Scientist: A tyrosine stands out in a largely hydrophobic loop of our target, an archaeal UspA domain-containing protein. The binder is a nanobody.

The target sequence is: MPEIKKILVALDGSAQSFKSLQEAIYLARQCGATITGLCVLPLYTISLGKFTTSLRNQSMKEAKKFMAKAKVLSAQNGIVFNEKIVVSNHTSKISEYASDKKFDLIVMGSRGMNPLKELFLGSVANYTVHKSAIPVLVVK

The starting design is: QVQLQESGGGLVQAGGSLRLSCAVSGIIFGMYIIYWYRQAPGKQRELVAIIDFFGSTAYADSAKGRFTISRDNTKNTVYLQMDNLKPEDTAVYYCNAQVGLRNYWGQGTQVTVSS

Folding the sequences together gives this model.
Amino acid sequence: MPEIKKILVALDGSAQSFKSLQEAIYLARQCGATITGLCVLPLYTISLGKFTTSLRNQSMKEAKKFMAKAKVLSAQNGIVFNEKIVVSNHTSKISEYASDKKFDLIVMGSRGMNPLKELFLGSVANYTVHKSAIPVLVVK
Amino acid sequence: QVQLQESGGGLVQAGGSLRLSCAVSGIIFGMYIIYWYRQAPGKQRELVAIIDFFGSTAYADSAKGRFTISRDNTKNTVYLQMDNLKPEDTAVYYCNAQVGLRNYWGQGTQVTVSS
Repeated sequence: MPEIKKILVALDGSAQSFKSLQEAIYLARQCGATITGLCVLPLYTISLGKFTTSLRNQSMKEAKKFMAKAKVLSAQNGIVFNEKIVVSNHTSKISEYASDKKFDLIVMGSRGMNPLKELFLGSVANYTVHKSAIPVLVVK
Repeated sequence: QVQLQESGGGLVQAGGSLRLSCAVSGIIFGMYIIYWYRQAPGKQRELVAIIDFFGSTAYADSAKGRFTISRDNTKNTVYLQMDNLKPEDTAVYYCNAQVGLRNYWGQGTQVTVSS
């Protein structure tokens, strides 16, 4: 089994994504691994003019805020946490980034007890599980 | 297939309130951006409010302070709360869902504000 040294955690600021971070921190401690938190900011397809700047500033501010929280949580458990914020609307971004940067494991949340349980995974998690060449841990 | 269903329109007196809903189906999770547009008779369609999948929002000047956009990802539904309505808010209101690089439109819901 390949040694796990680089773990990618998909973060969107939700409680579910932070639950997945807690599991990733546990695994990182067991494996002597580092964590990179990946946050994907939206790309707007419609020209918005001044709206685009306002939305990006809000999203970036929120992303930096929860990434700082994630870094503190990781550090409190002796884990190096690297922040990465990217802009994309492609559901493939998580698996592509993990492969391109040679991560050993992707950790991400599902939507938990979503009322639409017929699929039990959110669309991003479902896509990542099916398309990733790297092992994916989905935290419920 | 991504589909949108607007609801909550109707007739209201000036100064009143309405809450519009945009239910998004055909996707499992909240990686969608909602744009609310409106089109009054004889006017061009105009952007009213936006909410992205992080919950970040923006409003047209005509909507600021009176309209609030919000989302409930457990129901895949976005709401437009419209307060202190004016006759000039009379229009067909449309939601547009951006999923990835594609945009999908609803059929619209009529809002009529009487003086």

Colleague: That is target Tyr44, numbering each chain sequentially rather than by an antibody scheme. Every structure and effect here is predicted, and none is measured.

Scientist: The first step edits binder Phe54 to Arg and Gly100 to Thr. Phe54, in CDR2, rests against target Asp12, Cys39, Val40, Leu41, Pro42 and Phe66, while Gly100, in CDR3, grazes target Thr45 and Asn89. Is predicted binding left intact?

Colleague: No, it is severely impaired, so the start remains our working design. No reliable pose emerges. Burying a charge in that mostly nonpolar patch is a likely cause, though the edits are not separated.

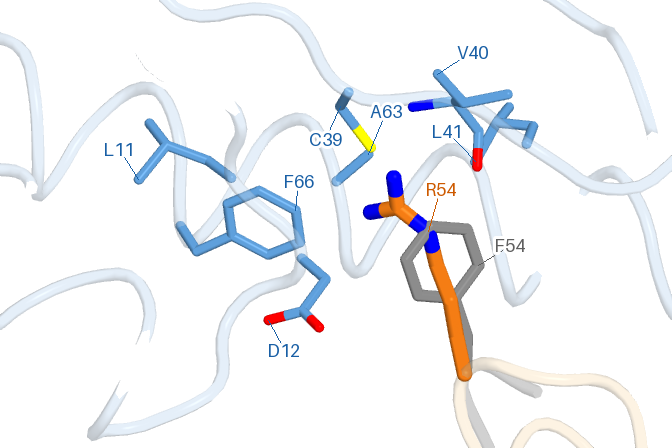
Binder Phe54 (gray) to Arg (orange), laid onto the earlier pose, with target residues including Leu41 and Phe66 in blue. Throughout, dashed lines are the polar contacts of just the one model drawn; the text follows the consensus of the predictions, so the two can differ.

Scientist: Next come binder Tyr35 to Val in CDR1 and Phe53 to Lys in CDR2. Tyr35 lies against target Ile46 and Leu48, and Phe53 against target Leu41 and Pro42. Would you expect a looser hold?

Colleague: Yes, the predicted hold loosens, and both edits are dropped. The variant cannot be placed with confidence. Shrinking one ring and replacing the other with a charge probably sacrifices hydrophobic packing, but either could be responsible.

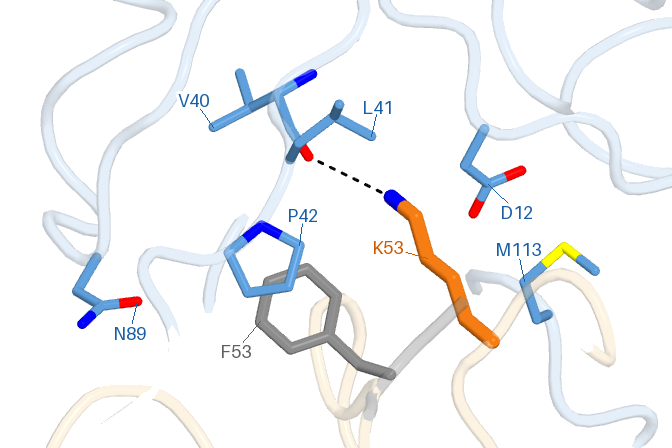
Binder Phe53 to Lys, with target residues including Leu41 and Pro42.

Scientist: Binder Ser56, in CDR2, sits against target Gln58. Is Ser56 to Asp predicted to gain affinity?

Colleague: No, it reduces predicted affinity, so serine stays. There is no dependable pose to read, but a carboxylate may pay too much to shed water here.

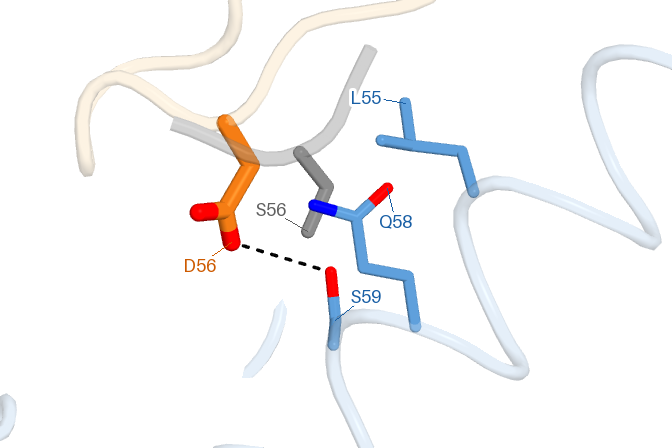
Binder Ser56 to Asp, with target Leu55, Gln58 and Ser59.

Scientist: Binder Tyr59, also in CDR2, only brushes target Phe51. Is the Tyr59 to Asp variant modelled as a poorer binder than the working design?

Colleague: No, as an equivalent one, and it is not kept. The aspartate also brushes Phe51, while binder Asp52 stops packing against target Tyr44. Position 59 seems too peripheral to matter much.

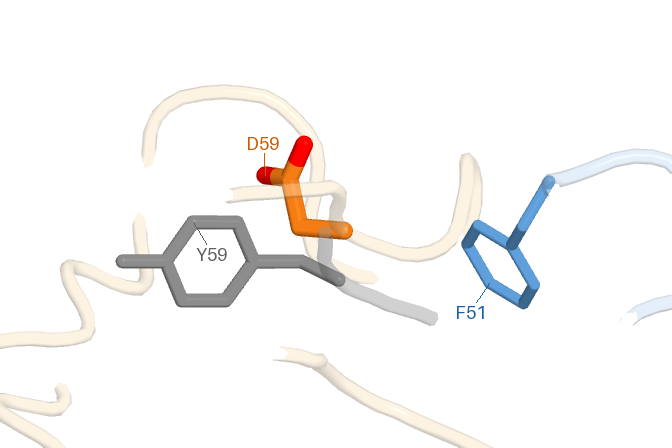
Binder Tyr59 to Asp, with target Phe51.

Scientist: Now take binder Phe29 to Tyr in CDR1 and Gln98 to Ser in CDR3. Phe29 touches target Arg111 and Gly122. Gln98 hydrogen-bonds to the backbone of target Leu43 and Thr45, and also packs against Thr45 and bonds to its side chain. How does predicted binding compare?

Colleague: It is comparable, and neither edit is retained. The pose shifts, with Tyr29 meeting target Thr91 and Tyr127, and Ser98 keeping only a hydrogen bond to Thr45. Binder Met31 and Asn73 reach target Asn89 and Asn114 respectively, while binder Phe54 leaves target Phe66. Gains may offset losses.

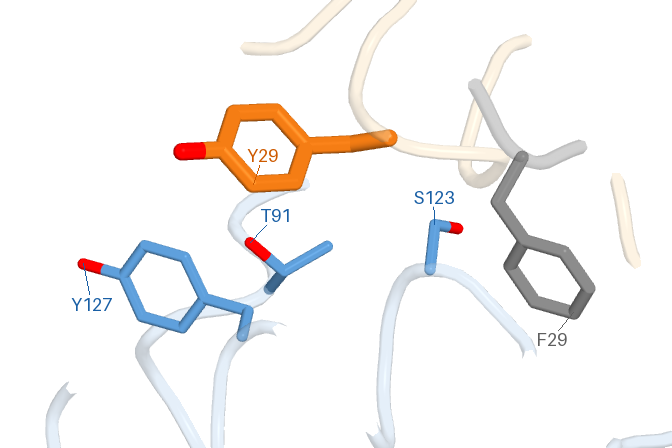
Binder Phe29 to Tyr, the old binder laid onto the new pose, with target Thr91, Ser123 and Tyr127.

Scientist: Binder Asn103, in CDR3, hydrogen-bonds to target Thr45 and leans on Ile46. Does Asn103 to Arg leave computed binding intact?

Colleague: Yes, essentially untouched, and the working design stands. Arginine keeps the hydrogen bond but loses Ile46, and binder Ala58 loses target Phe51. The preserved bond may be enough at this position.

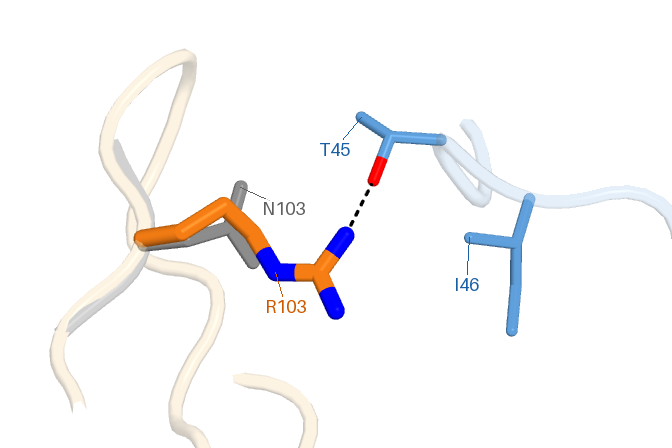
Binder Asn103 to Arg, the old binder laid onto the new pose, with target Thr45 and Ile46.

Scientist: This step pairs binder Asp52 to Asn in CDR2 with Leu101 to Phe in CDR3. Asp52 touches target Pro42 and Tyr44, hydrogen-bonding to the latter, and Leu101 touches target His90. Would you expect the hold to loosen?

Colleague: No, it is predicted to tighten, and both edits enter the working design. Asn52 hydrogen-bonds to target Tyr44 and Ser59, and Phe101 covers target Asn89 as well as His90, though binder Phe54 loses target Cys39. An amide can both donate and accept hydrogen bonds, and a ring offers more surface, so either edit or both could help.

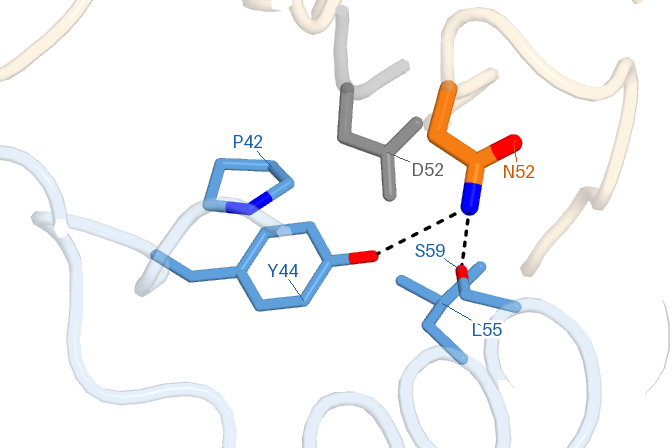
Binder Asp52 to Asn, with target Pro42, Tyr44, Leu55 and Ser59.

Scientist: Binder Ile27, in CDR1, has no lasting contact with the target. Does Ile27 to Leu raise predicted affinity?

Colleague: No, it is about the same, so isoleucine stays. Leucine finds no steady partner either, which probably explains the indifference.

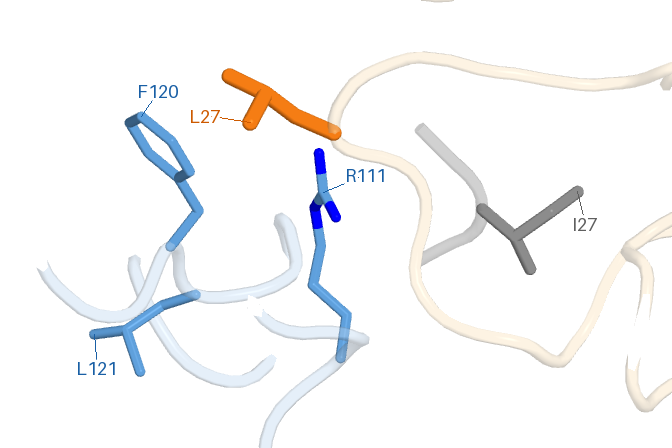
Binder Ile27 to Leu, the old binder laid onto the new pose, with target Arg111, Phe120 and Leu121.

Scientist: Consider binder Gly26 to Asp with Phe54 to Ile. Gly26, in CDR1, makes no stable contact, and Phe54 now lies against target Leu41, Ser59, Glu62, Ala63 and Phe66. Is this predicted to be a poorer binder?

Colleague: No, an equivalent one, and it is set aside. Asp26 stays unengaged. Ile54 keeps only Leu41 and Ser59, but binder Ser56 gains hydrogen bonds to target Ser59, which may compensate for the smaller side chain.

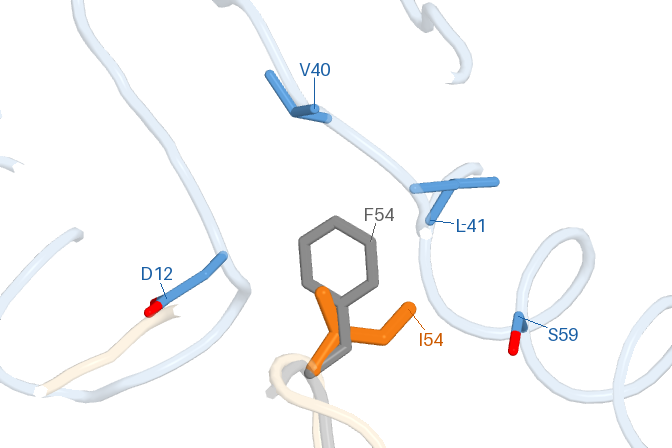
Binder Phe54 to Ile, the old binder laid onto the new pose, with target Asp12, Val40, Leu41 and Ser59.

Scientist: In the working design, binder Phe29 only skims target Arg111, Gly112 and Val124. Following Phe29 to Asp, how does modelled binding compare?

Colleague: It is better, and the edit is carried forward. Asp29 settles against target Gly122 and hydrogen-bonds to the backbone and side chain of Ser123. A short hydrogen-bond acceptor apparently suits this spot better than a large ring.

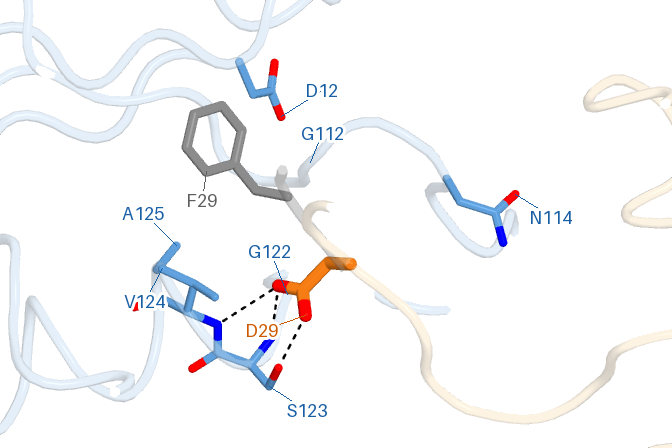
Binder Phe29 to Asp, with target residues including Gly122, Ser123 and Val124.

Scientist: Binder Ser56 now both touches target Gln58 and hydrogen-bonds to it. Does Ser56 to Ile leave predicted binding intact?

Colleague: Yes, and it improves it, so Ile56 joins the working design. It gives up the hydrogen bond but still lies against Gln58. Binder Gly30 gains a backbone hydrogen bond to target Asn114, and binder Phe54 gains contact with target Ala63. Given the aspartate result, nonpolar packing seems worth more here than polarity.

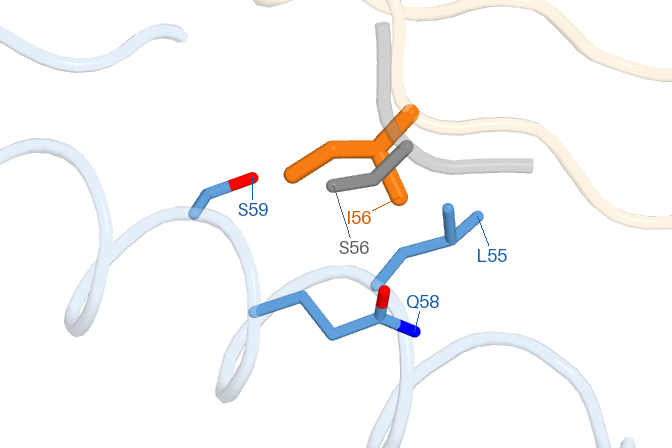
Binder Ser56 to Ile, with target Leu55, Gln58 and Ser59.

Scientist: Take binder Gly30 in CDR1, with that backbone bond to target Asn114. Would you expect Gly30 to Gln to loosen the hold?

Colleague: Yes, the computed hold loosens, and glycine stays. The pose shifts, the bond disappears, and Gln30 merely grazes target Arg111. Despite some new contacts elsewhere, binder Ile28 loses target Leu116, and binder Met31 loses target Asp12 and Leu41. Glycine may permit a loop shape that glutamine disturbs.

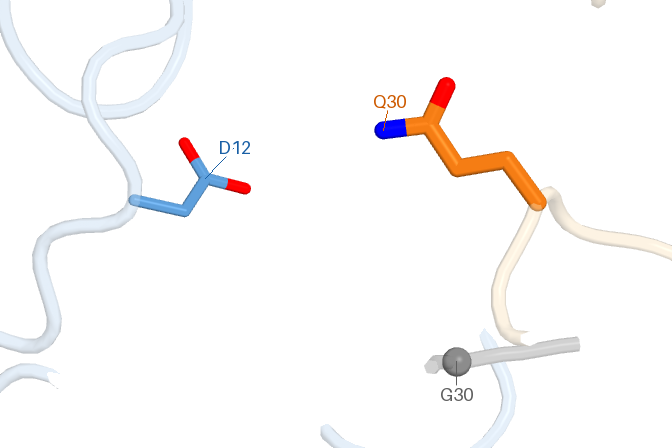
Binder Gly30 to Gln, the old binder laid onto the new pose, with target Asp12.

Scientist: Binder Phe54 currently contacts target Leu41, Ser59, Glu62, Ala63, Phe66 and Met113. Is Phe54 to Leu a predicted gain in affinity?

Colleague: No, predicted affinity is essentially unchanged, and phenylalanine remains. Leu54 keeps only Ser59 and Glu62. CDR1 loses some contacts, while binder Met31 gains target Val40 and binder Ile33 gains target Pro42. As with isoleucine, a smaller hydrophobic residue seems adequate.

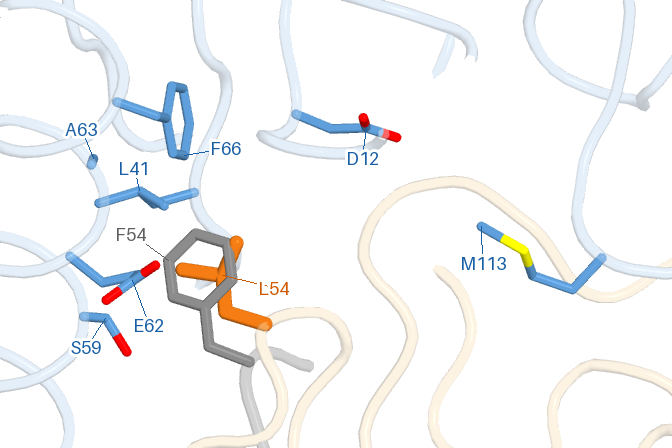
Binder Phe54 to Leu, with target residues including Leu41, Ser59, Glu62 and Phe66.

Scientist: In CDR1, binder Ile28 rests on target Leu116, and binder Met31 on target Asp12, Leu41 and Pro42. Is the variant with Ile28 to Thr and Met31 to Ile expected to bind more poorly?

Colleague: Yes, it is a poorer predicted binder and is discarded. Thr28 moves to target Leu119, and Ile31 has no steady contact. Other packing rearranges, with binder Tyr32 losing target Asn114, for example. Lost hydrophobic contact at either edited position could be the cause.

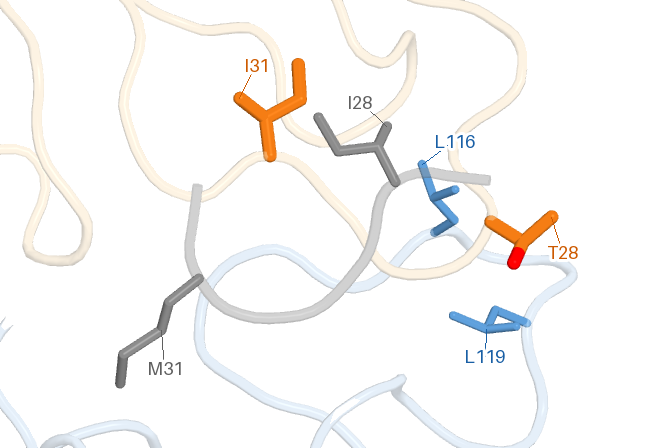
Binder Met31 to Ile and Ile28 to Thr, the old binder laid onto the new pose, with target Leu116 and Leu119.

Scientist: And following binder Ile28 to Thr alone, starting from the same contact with target Leu116, how does predicted binding compare?

Colleague: It is worse than the working design, so isoleucine stays. Thr28 makes a backbone hydrogen bond to target Asn114 but leaves Leu116. Binder Gly30 loses its own bond to Asn114, and binder Met31 loses target Asp12 and Leu41. Isoleucine probably anchors the loop. Since this edit hurts by itself, the effect of Met31 to Ile remains unresolved.

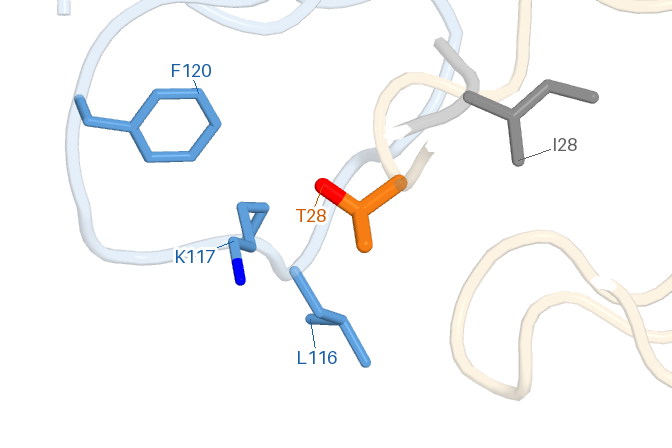
Binder Ile28 to Thr, with target Leu116, Lys117 and Phe120.

Scientist: Which design comes out best overall?

Colleague: The one carrying Phe29 to Asp, Asp52 to Asn, Ser56 to Ile and Leu101 to Phe, which is predicted to bind far better than the start, with a confidently modelled interface.

Its sequence is: QVQLQESGGGLVQAGGSLRLSCAVSGIIDGMYIIYWYRQAPGKQRELVAIINFFGITAYADSAKGRFTISRDNTKNTVYLQMDNLKPEDTAVYYCNAQVGFRNYWGQGTQVTVSS

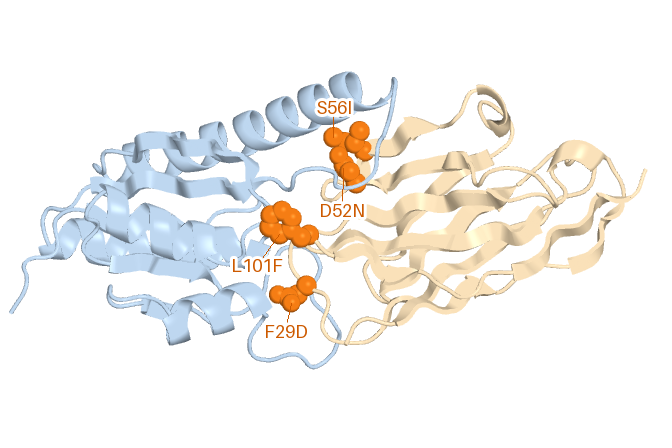
The final complex, with the target pale blue, the binder pale orange and side chains that differ from the start as orange spheres.

Scientist: So what does this target want from a binder?

Colleague: The predictions favor hydrophobic cover for the Tyr44 loop and its surroundings. Binder Met31, Phe53 and Phe54 gather around target Leu41, binder Ile33 meets Tyr44, and binder Tyr35, Leu47 and Ile50 cover target Ile46, Leu48 and Phe51 between them. Position 54 also accepts leucine or isoleucine. Binder Ile28 is favored against target Leu116, and binder Ile56 against target Gln58.

They favor polar groups where partners await: binder Asp29 at target Ser123, the Gly30 backbone at target Asn114, and binder Gln98 and Asn103 at target Thr45. Binder Asn52, bridging target Tyr44 and Ser59, and Phe101, over target Asn89 and His90, are supported only as a pair.

In the binder, the predictions argue against aspartate at 56, threonine at 28 and glutamine at 30. Positive charges at 53 or 54 and a smaller residue at 35 also look risky, though that evidence comes only from combined edits.